Side-chain edits in an antibody against a CopC domain protein

The starting design is an antibody Fv modelled against the loops and strands of a CopC domain-containing protein from Komagataeibacter.

Target: MLRMLGLSATLSGAVVAQACAAPALVHSDPAPGARVAAGNVAVKLTFDTVIDPFRARLLLLGPSGVPQLLPASPIDDEQQSIATSVALTPGHYVLHWRMRARTGDPVQGTLPFDVGAPAAPVAAR

Starting design: VH: QVQLVQSGAEVKKPGASVKVSCKGSGYTFTYYSLHWVRQAPGQRLEWIGEINLNLNEIKYNQKFKGRVTLTVDISASTAYMELSSLRSEDTAVYYCARNEDTPSLYIWGQGTLVTVSS VL: DVVMTQSPLSLPVTPGEPASISCRSSQSLLHSNGLVLFNWYLQKPGQSPQLLIYGVSYLVSGVPDRFSGSGSGTDFTLKISRVEAEDVGVYYCMQTVQTPYTFGQGTKVEIK

Predicted structure:
Amino acid sequence: MLRMLGLSATLSGAVVAQACAAPALVHSDPAPGARVAAGNVAVKLTFDTVIDPFRARLLLLGPSGVPQLLPASPIDDEQQSIATSVALTPGHYVLHWRMRARTGDPVQGTLPFDVGAPAAPVAAR
Amino acid sequence: QVQLVQSGAEVKKPGASVKVSCKGSGYTFTYYSLHWVRQAPGQRLEWIGEINLNLNEIKYNQKFKGRVTLTVDISASTAYMELSSLRSEDTAVYYCARNEDTPSLYIWGQGTLVTVSS
Amino acid sequence: DVVMTQSPLSLPVTPGEPASISCRSSQSLLHSNGLVLFNWYLQKPGQSPQLLIYGVSYLVSGVPDRFSGSGSGTDFTLKISRVEAEDVGVYYCMQTVQTPYTFGQGTKVEIK
């Protein structure tokens, strides 16, 4: 019963629904394995489809060994990115994230990064 | 299939304690919080507390502080709510419920009627 | 504690007609992360509560699209565009912005 989706009388301007694949992480800041300055660390995750920020989980593991649940904030009109921020001291951190679209199964992954010394004082911040 | 299955109805006398169990299946038990909510006859739903298995944290409604204890047996995928020093106004249906990642209570147990009478 | 006030408390409806339920909170439900932490539940006769709507307007998968939610700040509304017999029960609003999490009094919807 499958019909090829290239079938509409006019596909110009028609939105072809993305395949029913779960959201995939396509960008992060910090990048995996990056080193960032200590202090207030901003984290942004960007996905290839619309996500549900009410059903996102951000769990941070760092040198203390005590997991920390971070709030996820939607940050763009396309609803494909979430952000959080947290004050961190130097050390190695892994953010365990879980995310889903409004329908479908959740996906999860990790974002490892290092926190170093505070940035040197410079004219621009 | 995700399920929460609660223990059966209880009849208790004033001053006693009750321990209601809630067994989770069909999901990774430690990935979610479990909440407890009660409903006395003709009354609104009332949140009792939450046990967060990721953070090993417990939050209580202060109304019940000192009388309620939330615990978990991870190997059995079972949470427990114990309410002590029972009074007649504790007669209610007690529910366990699992959130997703905010406290939107998605999955509910079937409820456990606790009746407190002399 | 955040007080949640529903109106009406009793709502007799005729099948096929629209229905509307209001919920007011004693303070803003806007969380510092930018999300409005407000839910609607339905408790059908003899059943456990079921989540219908989260985040003010997001329908749970499987909930019919005749249900909709709206509102902001402290005033929220659940609408049913055409009531069906299976929609009877008690509707509760809930805030999860701060503990203790609190529910409204409930609105009993029944077919007249």
């Amino acid at each position: 019963m499958l019909r090829m989706l290239g079938l509409s009388a006019t596909l110009s301007g028609a939105v072809v629904a993305q395949a029913c694949a779960a959201p995939a992480l396509v960008h992060s800041d910090p990048a995996p394995g990056a080193r960032v300055a200590a202090g207030n660390v901003a984290v942004k995750l960007t996905f290839d489809t619309v996500i549900d920020p009410f059903r996102a989980r951000l769990l941070l593991l760092g040198p203390s060994g005590v997991p920390q649940l971070l709030p996820a904030s939607p940050i763009d009109d396309e609803q494909q990115s979430i952000a959080t921020s947290v004050a961190l001291t130097p050390g190695h951190y892994v953010l365990h994230w879980r995310m889903r679209a409004r329908t479908g199964d959740p996906v999860q992954g990790t974002l490892p990064f290092d926190v170093g010394a505070p940035a040197a004082p410079v004219a621009a911040r | 299939q995700v399920q929460l299955v609660q223990s059966g109805a209880e009849v208790k006398k004033p001053g006693a304690s009750v321990k209601v169990s809630c067994k989770g299946s069909g999901y990774t038990f430690t990935y979610y919080s479990l909440h407890w909510v009660r409903q006395a006859p003709g009354q609104r739903l009332e949140w009792i507390g939450e046990i967060n298995l990721n953070l090993n944290e417990i939050k209580y409604n202060q109304k019940f502080k000192g009388r309620v204890t939330l615990t978990v047996d991870i190997s059995a995928s079972t949470a427990y709510m114990e309410l002590s020093s029972l009074r007649s106004e504790d007669t209610a249906v007690y529910y366990c419920a699992r959130n997703e990642d905010t406290p939107s209570l998605y999955i509910w147990g079937q409820g456990t009627l606790v009746t407190v009478s002399s | 504690d955040v007080v949640m006030t529903q109106s009406p408390l009793s709502l007799p409806v005729t099948p096929g007609e629209p229905a509307s339920i209001s919920c007011r909170s004693s303070q803003s439900l806007l969380h510092s992360n930018g999300l409005v932490l407000f839910n609607w539940y339905l408790q059908k006769p003899g059943q456990s509560p079921q989540l219908l709507i989260y985040g003010v307007s997001y329908l749970v998968s499987g909930v019919p699209d005749r249900f909709s939610g709206s509102g902001s700040g402290t005033d929220f509304t659940l609408k049913i565009s055409r009531v069906e017999a299976e929609d009877v029960g008690v509707y509760y609003c809930m805030q999860t912005v701060q503990t203790p999490y609190t529910f409204g009094q409930g609105t009993k919807v029944e077919i007249k």

All structures and outcomes are computed, and none is experimentally confirmed. Numbering is sequential along each chain.

Heavy-chain Asp101 forms a salt bridge with target Arg98 and lies against target Arg55, Ala56 and Arg57. Light-chain Leu35, Leu37, Tyr54 and Tyr58 gather around target Phe54. This is the first working design.

Trial 1 changes heavy-chain asparagine 52 to glutamate and leucine 55 to isoleucine. The asparagine grazes target Leu69, and the leucine rests on it. Is affinity likely to rise or fall?

Prediction: Likely to rise, and both edits are carried forward. The glutamate pairs with target Arg57 and meets Leu69, while the isoleucine spans target Pro67, Gln68 and Leu69. Charge pairing or broader packing may help, but their effects cannot be separated.

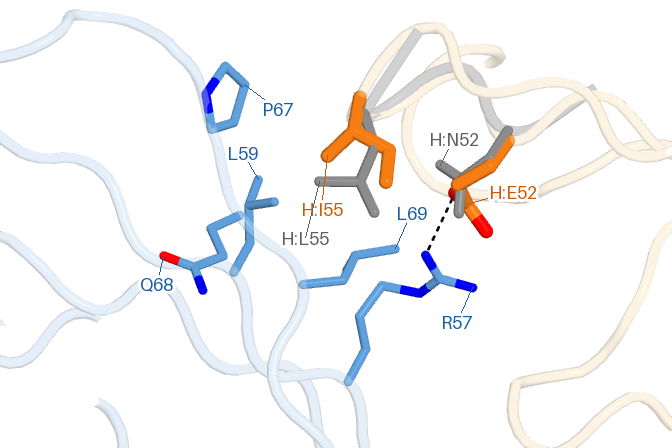
Heavy-chain asparagine 52 to glutamate and leucine 55 to isoleucine, overlaid on the new pose, with old side chains gray, new ones orange and target residues, including Arg57 and Leu69, blue. The close-ups each come from a single predicted structure, whose polar contacts are dashed; the text counts only contacts that most of the models share.

Trial 2 changes light-chain threonine 99 to valine, where there is no lasting target contact. Would dropping this variant mean missing a better binder?

Prediction: No, it should bind about the same, and the working design stands. Valine also makes no lasting contact, which probably explains the indifference.

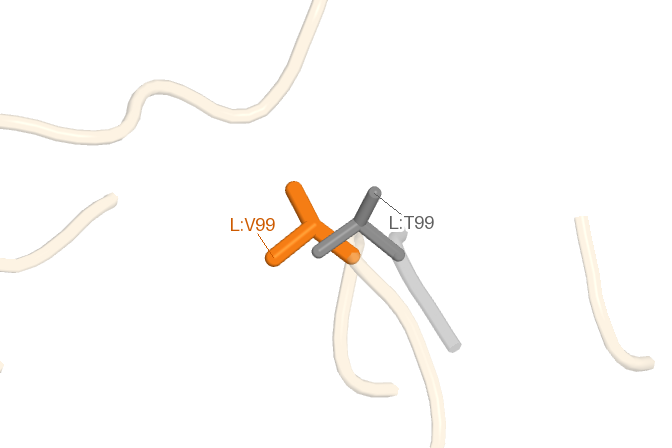
Light-chain threonine 99 to valine, with no target residue close enough to show.

Trial 3 changes heavy-chain tyrosine 106 to phenylalanine. The tyrosine has no consistent hold on the target. What should this do to binding, if anything?

Prediction: Probably strengthen it, so the edit is kept. Phenylalanine lies against target Arg55, although light-chain Tyr54 loses its packing there. Without the hydroxyl, the ring may settle more easily beside the arginine.

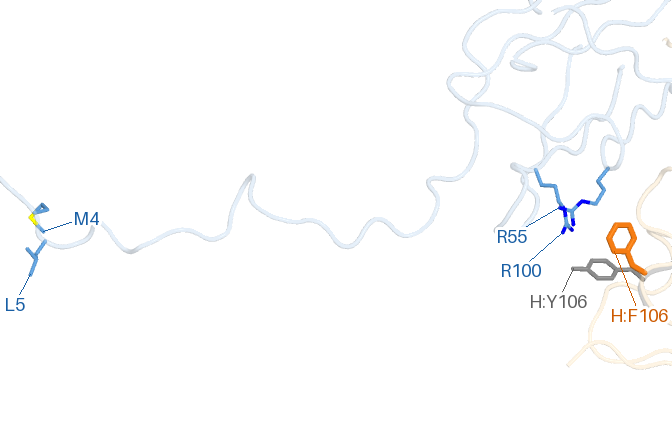
Heavy-chain tyrosine 106 to phenylalanine, with target Met4, Leu5, Arg55 and Arg100.

Trial 4 changes heavy-chain threonine 102 to glycine. The threonine touches target Phe54 and hydrogen-bonds to its backbone. Would the complex be more or less stable?

Prediction: Far more stable, and glycine joins the working design. It only brushes target Phe54, but neighbouring heavy-chain Asp101 gains a backbone hydrogen bond with target Ala56 and a salt bridge with target Arg100, which heavy-chain Glu100 gives up. Heavy-chain Tyr31 also bonds to target Gln108. Glycine's small size and flexibility may let the loop seat better.

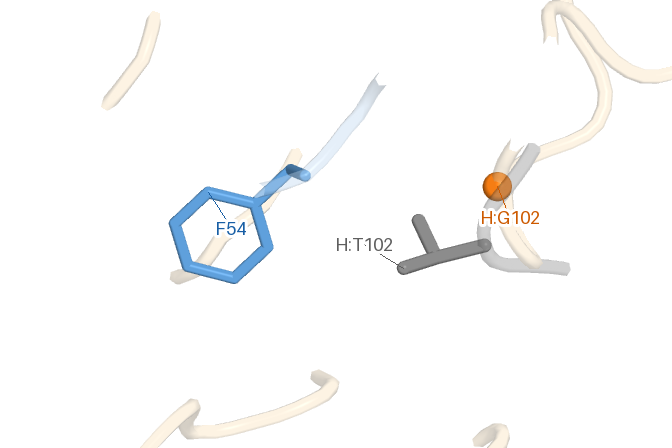
Heavy-chain threonine 102 to glycine, with target Phe54.

Trial 5 changes heavy-chain aspartate 101 to glutamine and light-chain tyrosine 54 to asparagine. The aspartate pairs with target Arg98 and Arg100, while the tyrosine, a framework residue, hydrogen-bonds to target Asp52 and Arg55 and touches Phe54. What is the expected effect on binding?

Prediction: Expected to diminish it greatly, so neither edit is kept. The variant cannot be placed reliably, leaving its contacts unknown. Losing the charge, the ring or both could be responsible.

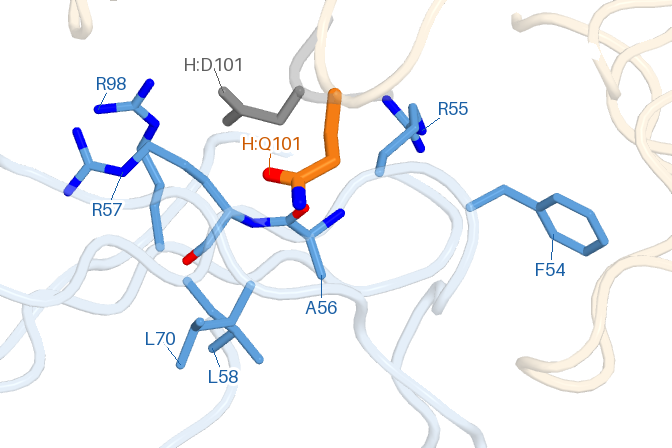
Heavy-chain aspartate 101 to glutamine, laid onto the earlier pose near target Arg55, Arg57 and Arg98.

Trial 6 changes only heavy-chain aspartate 101 to glycine, at the same contact with target Arg98 and Arg100. Does this make a better or a worse binder?

Prediction: A worse binder, so aspartate stays. Glycine's backbone bonds to target Arg57, and heavy-chain Glu100 regains target Arg100. This apparently falls short of replacing a carboxylate set among the arginines.

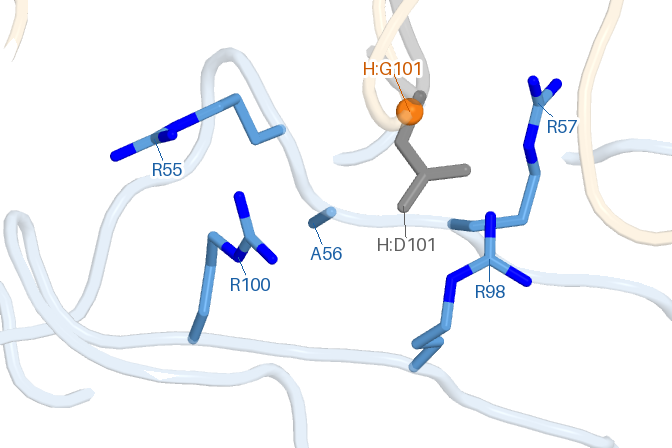
Heavy-chain aspartate 101 to glycine, with target Arg57, Arg98 and Arg100.

Trial 7 changes heavy-chain glycine 102 to asparagine and light-chain leucine 35 to isoleucine. The glycine skims target Phe54, and the leucine covers target Pro53, Phe54 and Pro74. Is the variant likely to gain or lose affinity?

Prediction: Likely to lose a great deal, and both edits are set aside. Asparagine bonds to the target Phe54 backbone much as threonine does, while isoleucine misses target Pro53. A side chain may again hinder the heavy-chain loop, though the lost packing could also matter.

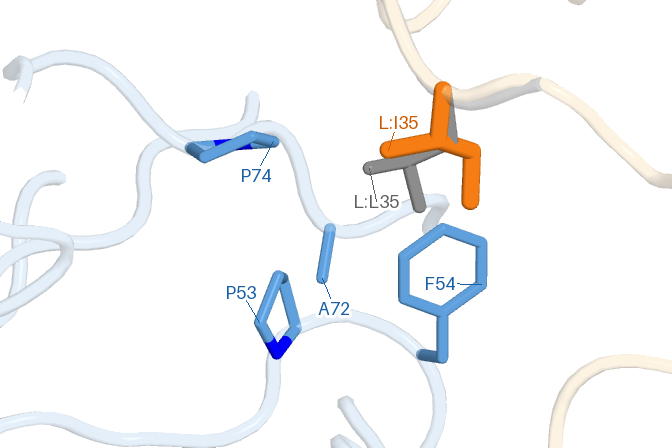
Light-chain leucine 35 to isoleucine, with target Pro53, Phe54 and Pro74.

Trial 8 changes heavy-chain aspartate 101 to tryptophan and phenylalanine 106 to glutamine. The aspartate bridges target Arg98 and Arg100, and the phenylalanine meets target Arg55. Would discarding this pair mean missing a better binder?

Prediction: No, binding should decline steeply, and the working design stands. Tryptophan lies among the target arginines but cannot form salt bridges, while glutamine hydrogen-bonds to target Arg55. Either replacement may be a poor exchange.

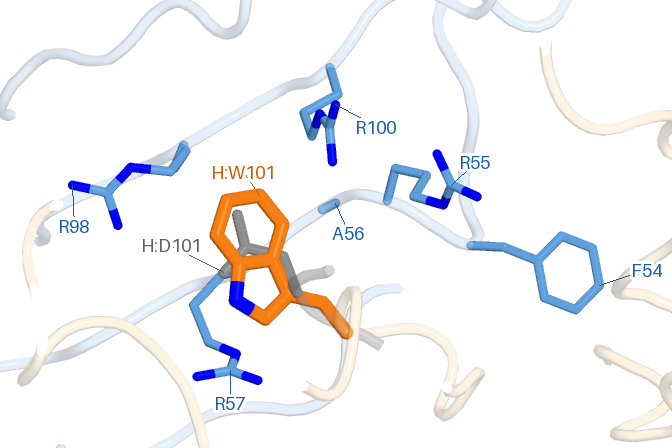
Heavy-chain aspartate 101 to tryptophan, with target Arg55, Arg57 and Arg98.

Trial 9 changes light-chain leucine 37 to tryptophan. The leucine rests against target Phe54. What would this do to binding strength?

Prediction: Probably nothing, so leucine remains. Tryptophan meets the same ring and finds no new partner, suggesting that extra bulk is merely tolerated.

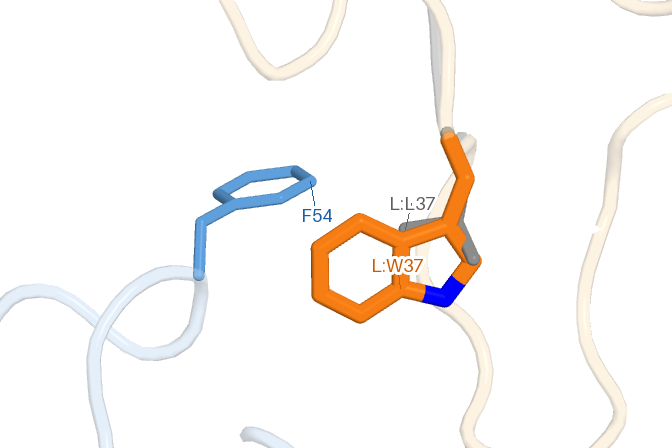
Light-chain leucine 37 to tryptophan, with target Phe54.

Trial 10 changes light-chain asparagine 33 to valine. The asparagine hydrogen-bonds with target Ala72 and Ser73. Would the complex become more or less stable?

Prediction: About equally stable, and the edit is not kept. Valine sits against target Pro71 and Ser73, so nonpolar contact may offset the lost hydrogen bonds.

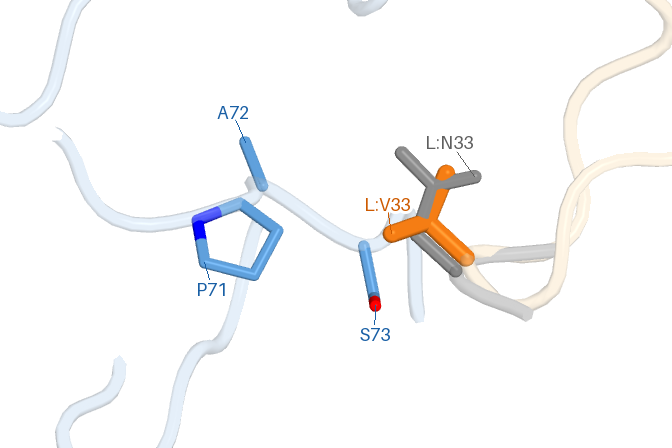
Light-chain asparagine 33 to valine, with target Pro71, Ala72 and Ser73.

Trial 11 changes light-chain tyrosine 58 to arginine. The tyrosine contacts target Asp52 and Phe54. What effect on binding is expected?

Prediction: Essentially none, so tyrosine stays. Arginine keeps the contact with target Phe54 and forms a salt bridge with target Asp52. Lost heavy-chain hydrogen bonds to target Ala56 and Gln108 may cancel any benefit.

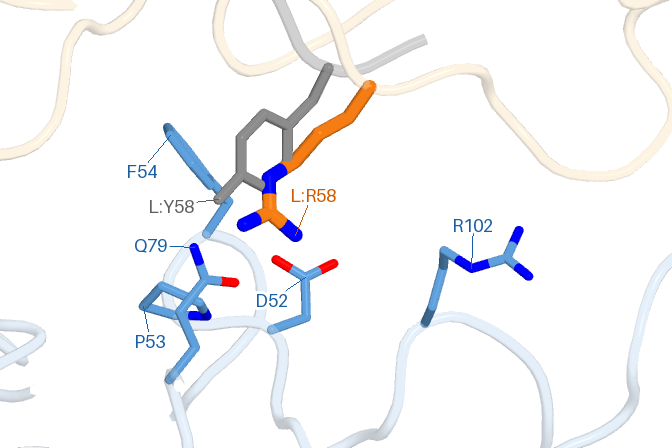
Light-chain tyrosine 58 to arginine, with target Asp52 and Phe54.

Trial 12 changes heavy-chain glutamate 52 to glutamine and light-chain tyrosine 54 to phenylalanine. The glutamate now touches only target Leu69, while the tyrosine bonds to target Asp52 and Arg55. Is the result a better or a worse binder?

Prediction: A far worse binder, and neither edit is kept. No dependable arrangement emerges, so contacts cannot explain the drop. Both edits largely preserve shape, which suggests that the hydroxyl, the charge or both matter.

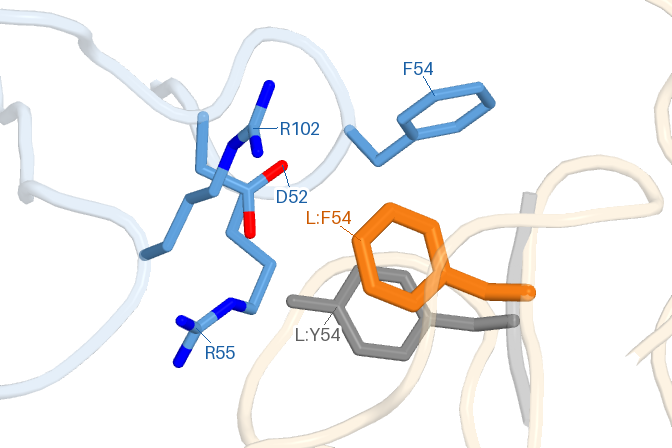
Light-chain tyrosine 54 to phenylalanine, laid onto the earlier pose near target Asp52, Phe54 and Arg55.

Trial 13 changes light-chain leucine 35 to proline and tyrosine 54 to arginine. Both original residues border target Phe54. Is affinity likely to go up or down?

Prediction: Likely far down, leaving the working design unchanged. The binder's placement is uncertain. Proline might distort its loop, or arginine might be repelled by target Arg55.

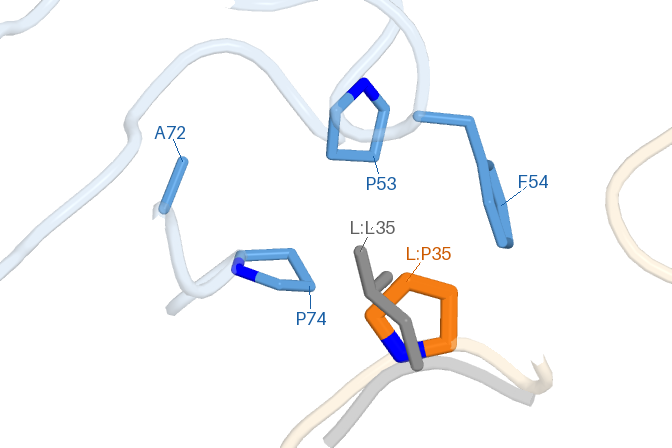
Light-chain leucine 35 to proline, laid onto the earlier pose near target Pro53, Phe54 and Pro74.

Trial 14 changes heavy-chain isoleucine 55 to valine. The isoleucine lies along target Pro67, Gln68 and Leu69. Would omitting this variant mean missing a better binder?

Prediction: No, binding should be comparable, and isoleucine stays. Valine reaches the same residues, so a smaller branched side chain seems sufficient.

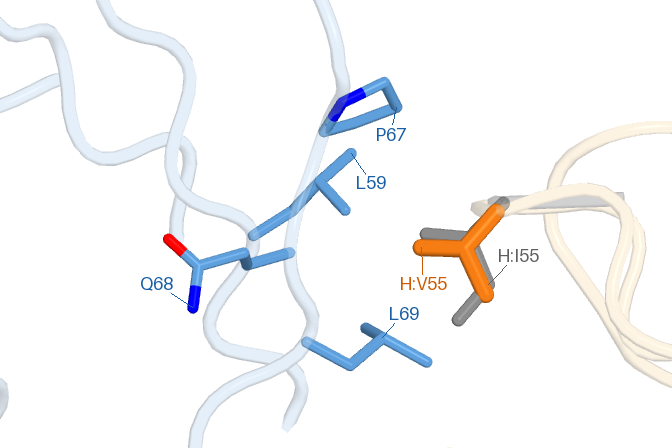
Heavy-chain isoleucine 55 to valine, with target Pro67, Gln68 and Leu69.

Trial 15 changes heavy-chain phenylalanine 106 to histidine. The phenylalanine leans on target Arg55. What should happen to binding strength?

Prediction: It probably weakens greatly, so phenylalanine remains. Histidine keeps no consistent target contact, and heavy-chain Tyr31 loses its bond to target Gln108. Together with the tyrosine and glutamine variants, this suggests a preference for a nonpolar ring.

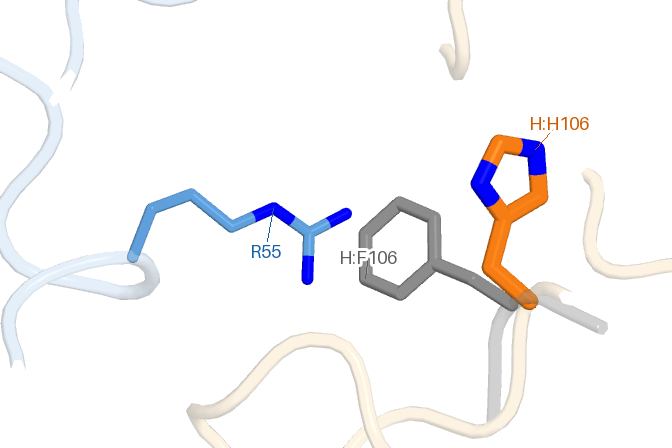
Heavy-chain phenylalanine 106 to histidine, with target Arg55.

The best design overall comes from trial 4 and is predicted to bind far better than the start. It carries heavy-chain Glu52, Ile55, Gly102 and Phe106.

Final design: VH: QVQLVQSGAEVKKPGASVKVSCKGSGYTFTYYSLHWVRQAPGQRLEWIGEIELNINEIKYNQKFKGRVTLTVDISASTAYMELSSLRSEDTAVYYCARNEDGPSLFIWGQGTLVTVSS VL: DVVMTQSPLSLPVTPGEPASISCRSSQSLLHSNGLVLFNWYLQKPGQSPQLLIYGVSYLVSGVPDRFSGSGSGTDFTLKISRVEAEDVGVYYCMQTVQTPYTFGQGTKVEIK

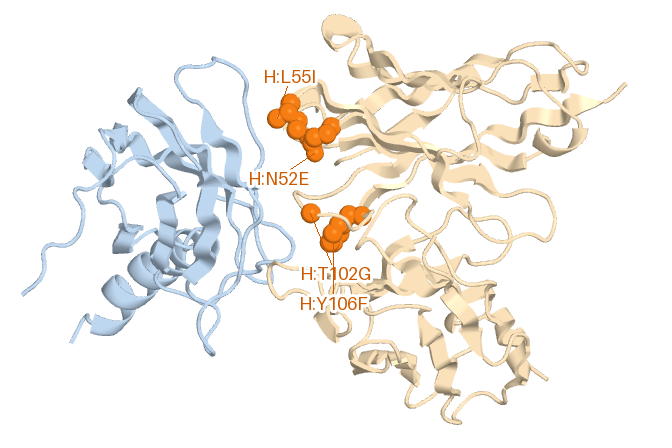
The whole final complex, with the target pale blue, the binder pale orange and side chains that differ from the start as orange spheres.

Against the target's arginines, the predictions favor aspartate at heavy-chain 101, glycine beside it at 102 and phenylalanine at 106. Near target Leu69, they favor heavy-chain Glu52 together with isoleucine or valine at heavy-chain 55. Around target Phe54, they support keeping light-chain Leu35 and Tyr54, though that evidence comes only from paired edits. Light-chain positions 33, 37, 58 and 99 tolerate the substitutions tried. The predictions argue most directly against removing the charge at heavy-chain 101, adding a side chain at heavy-chain 102 or placing a polar residue at heavy-chain 106.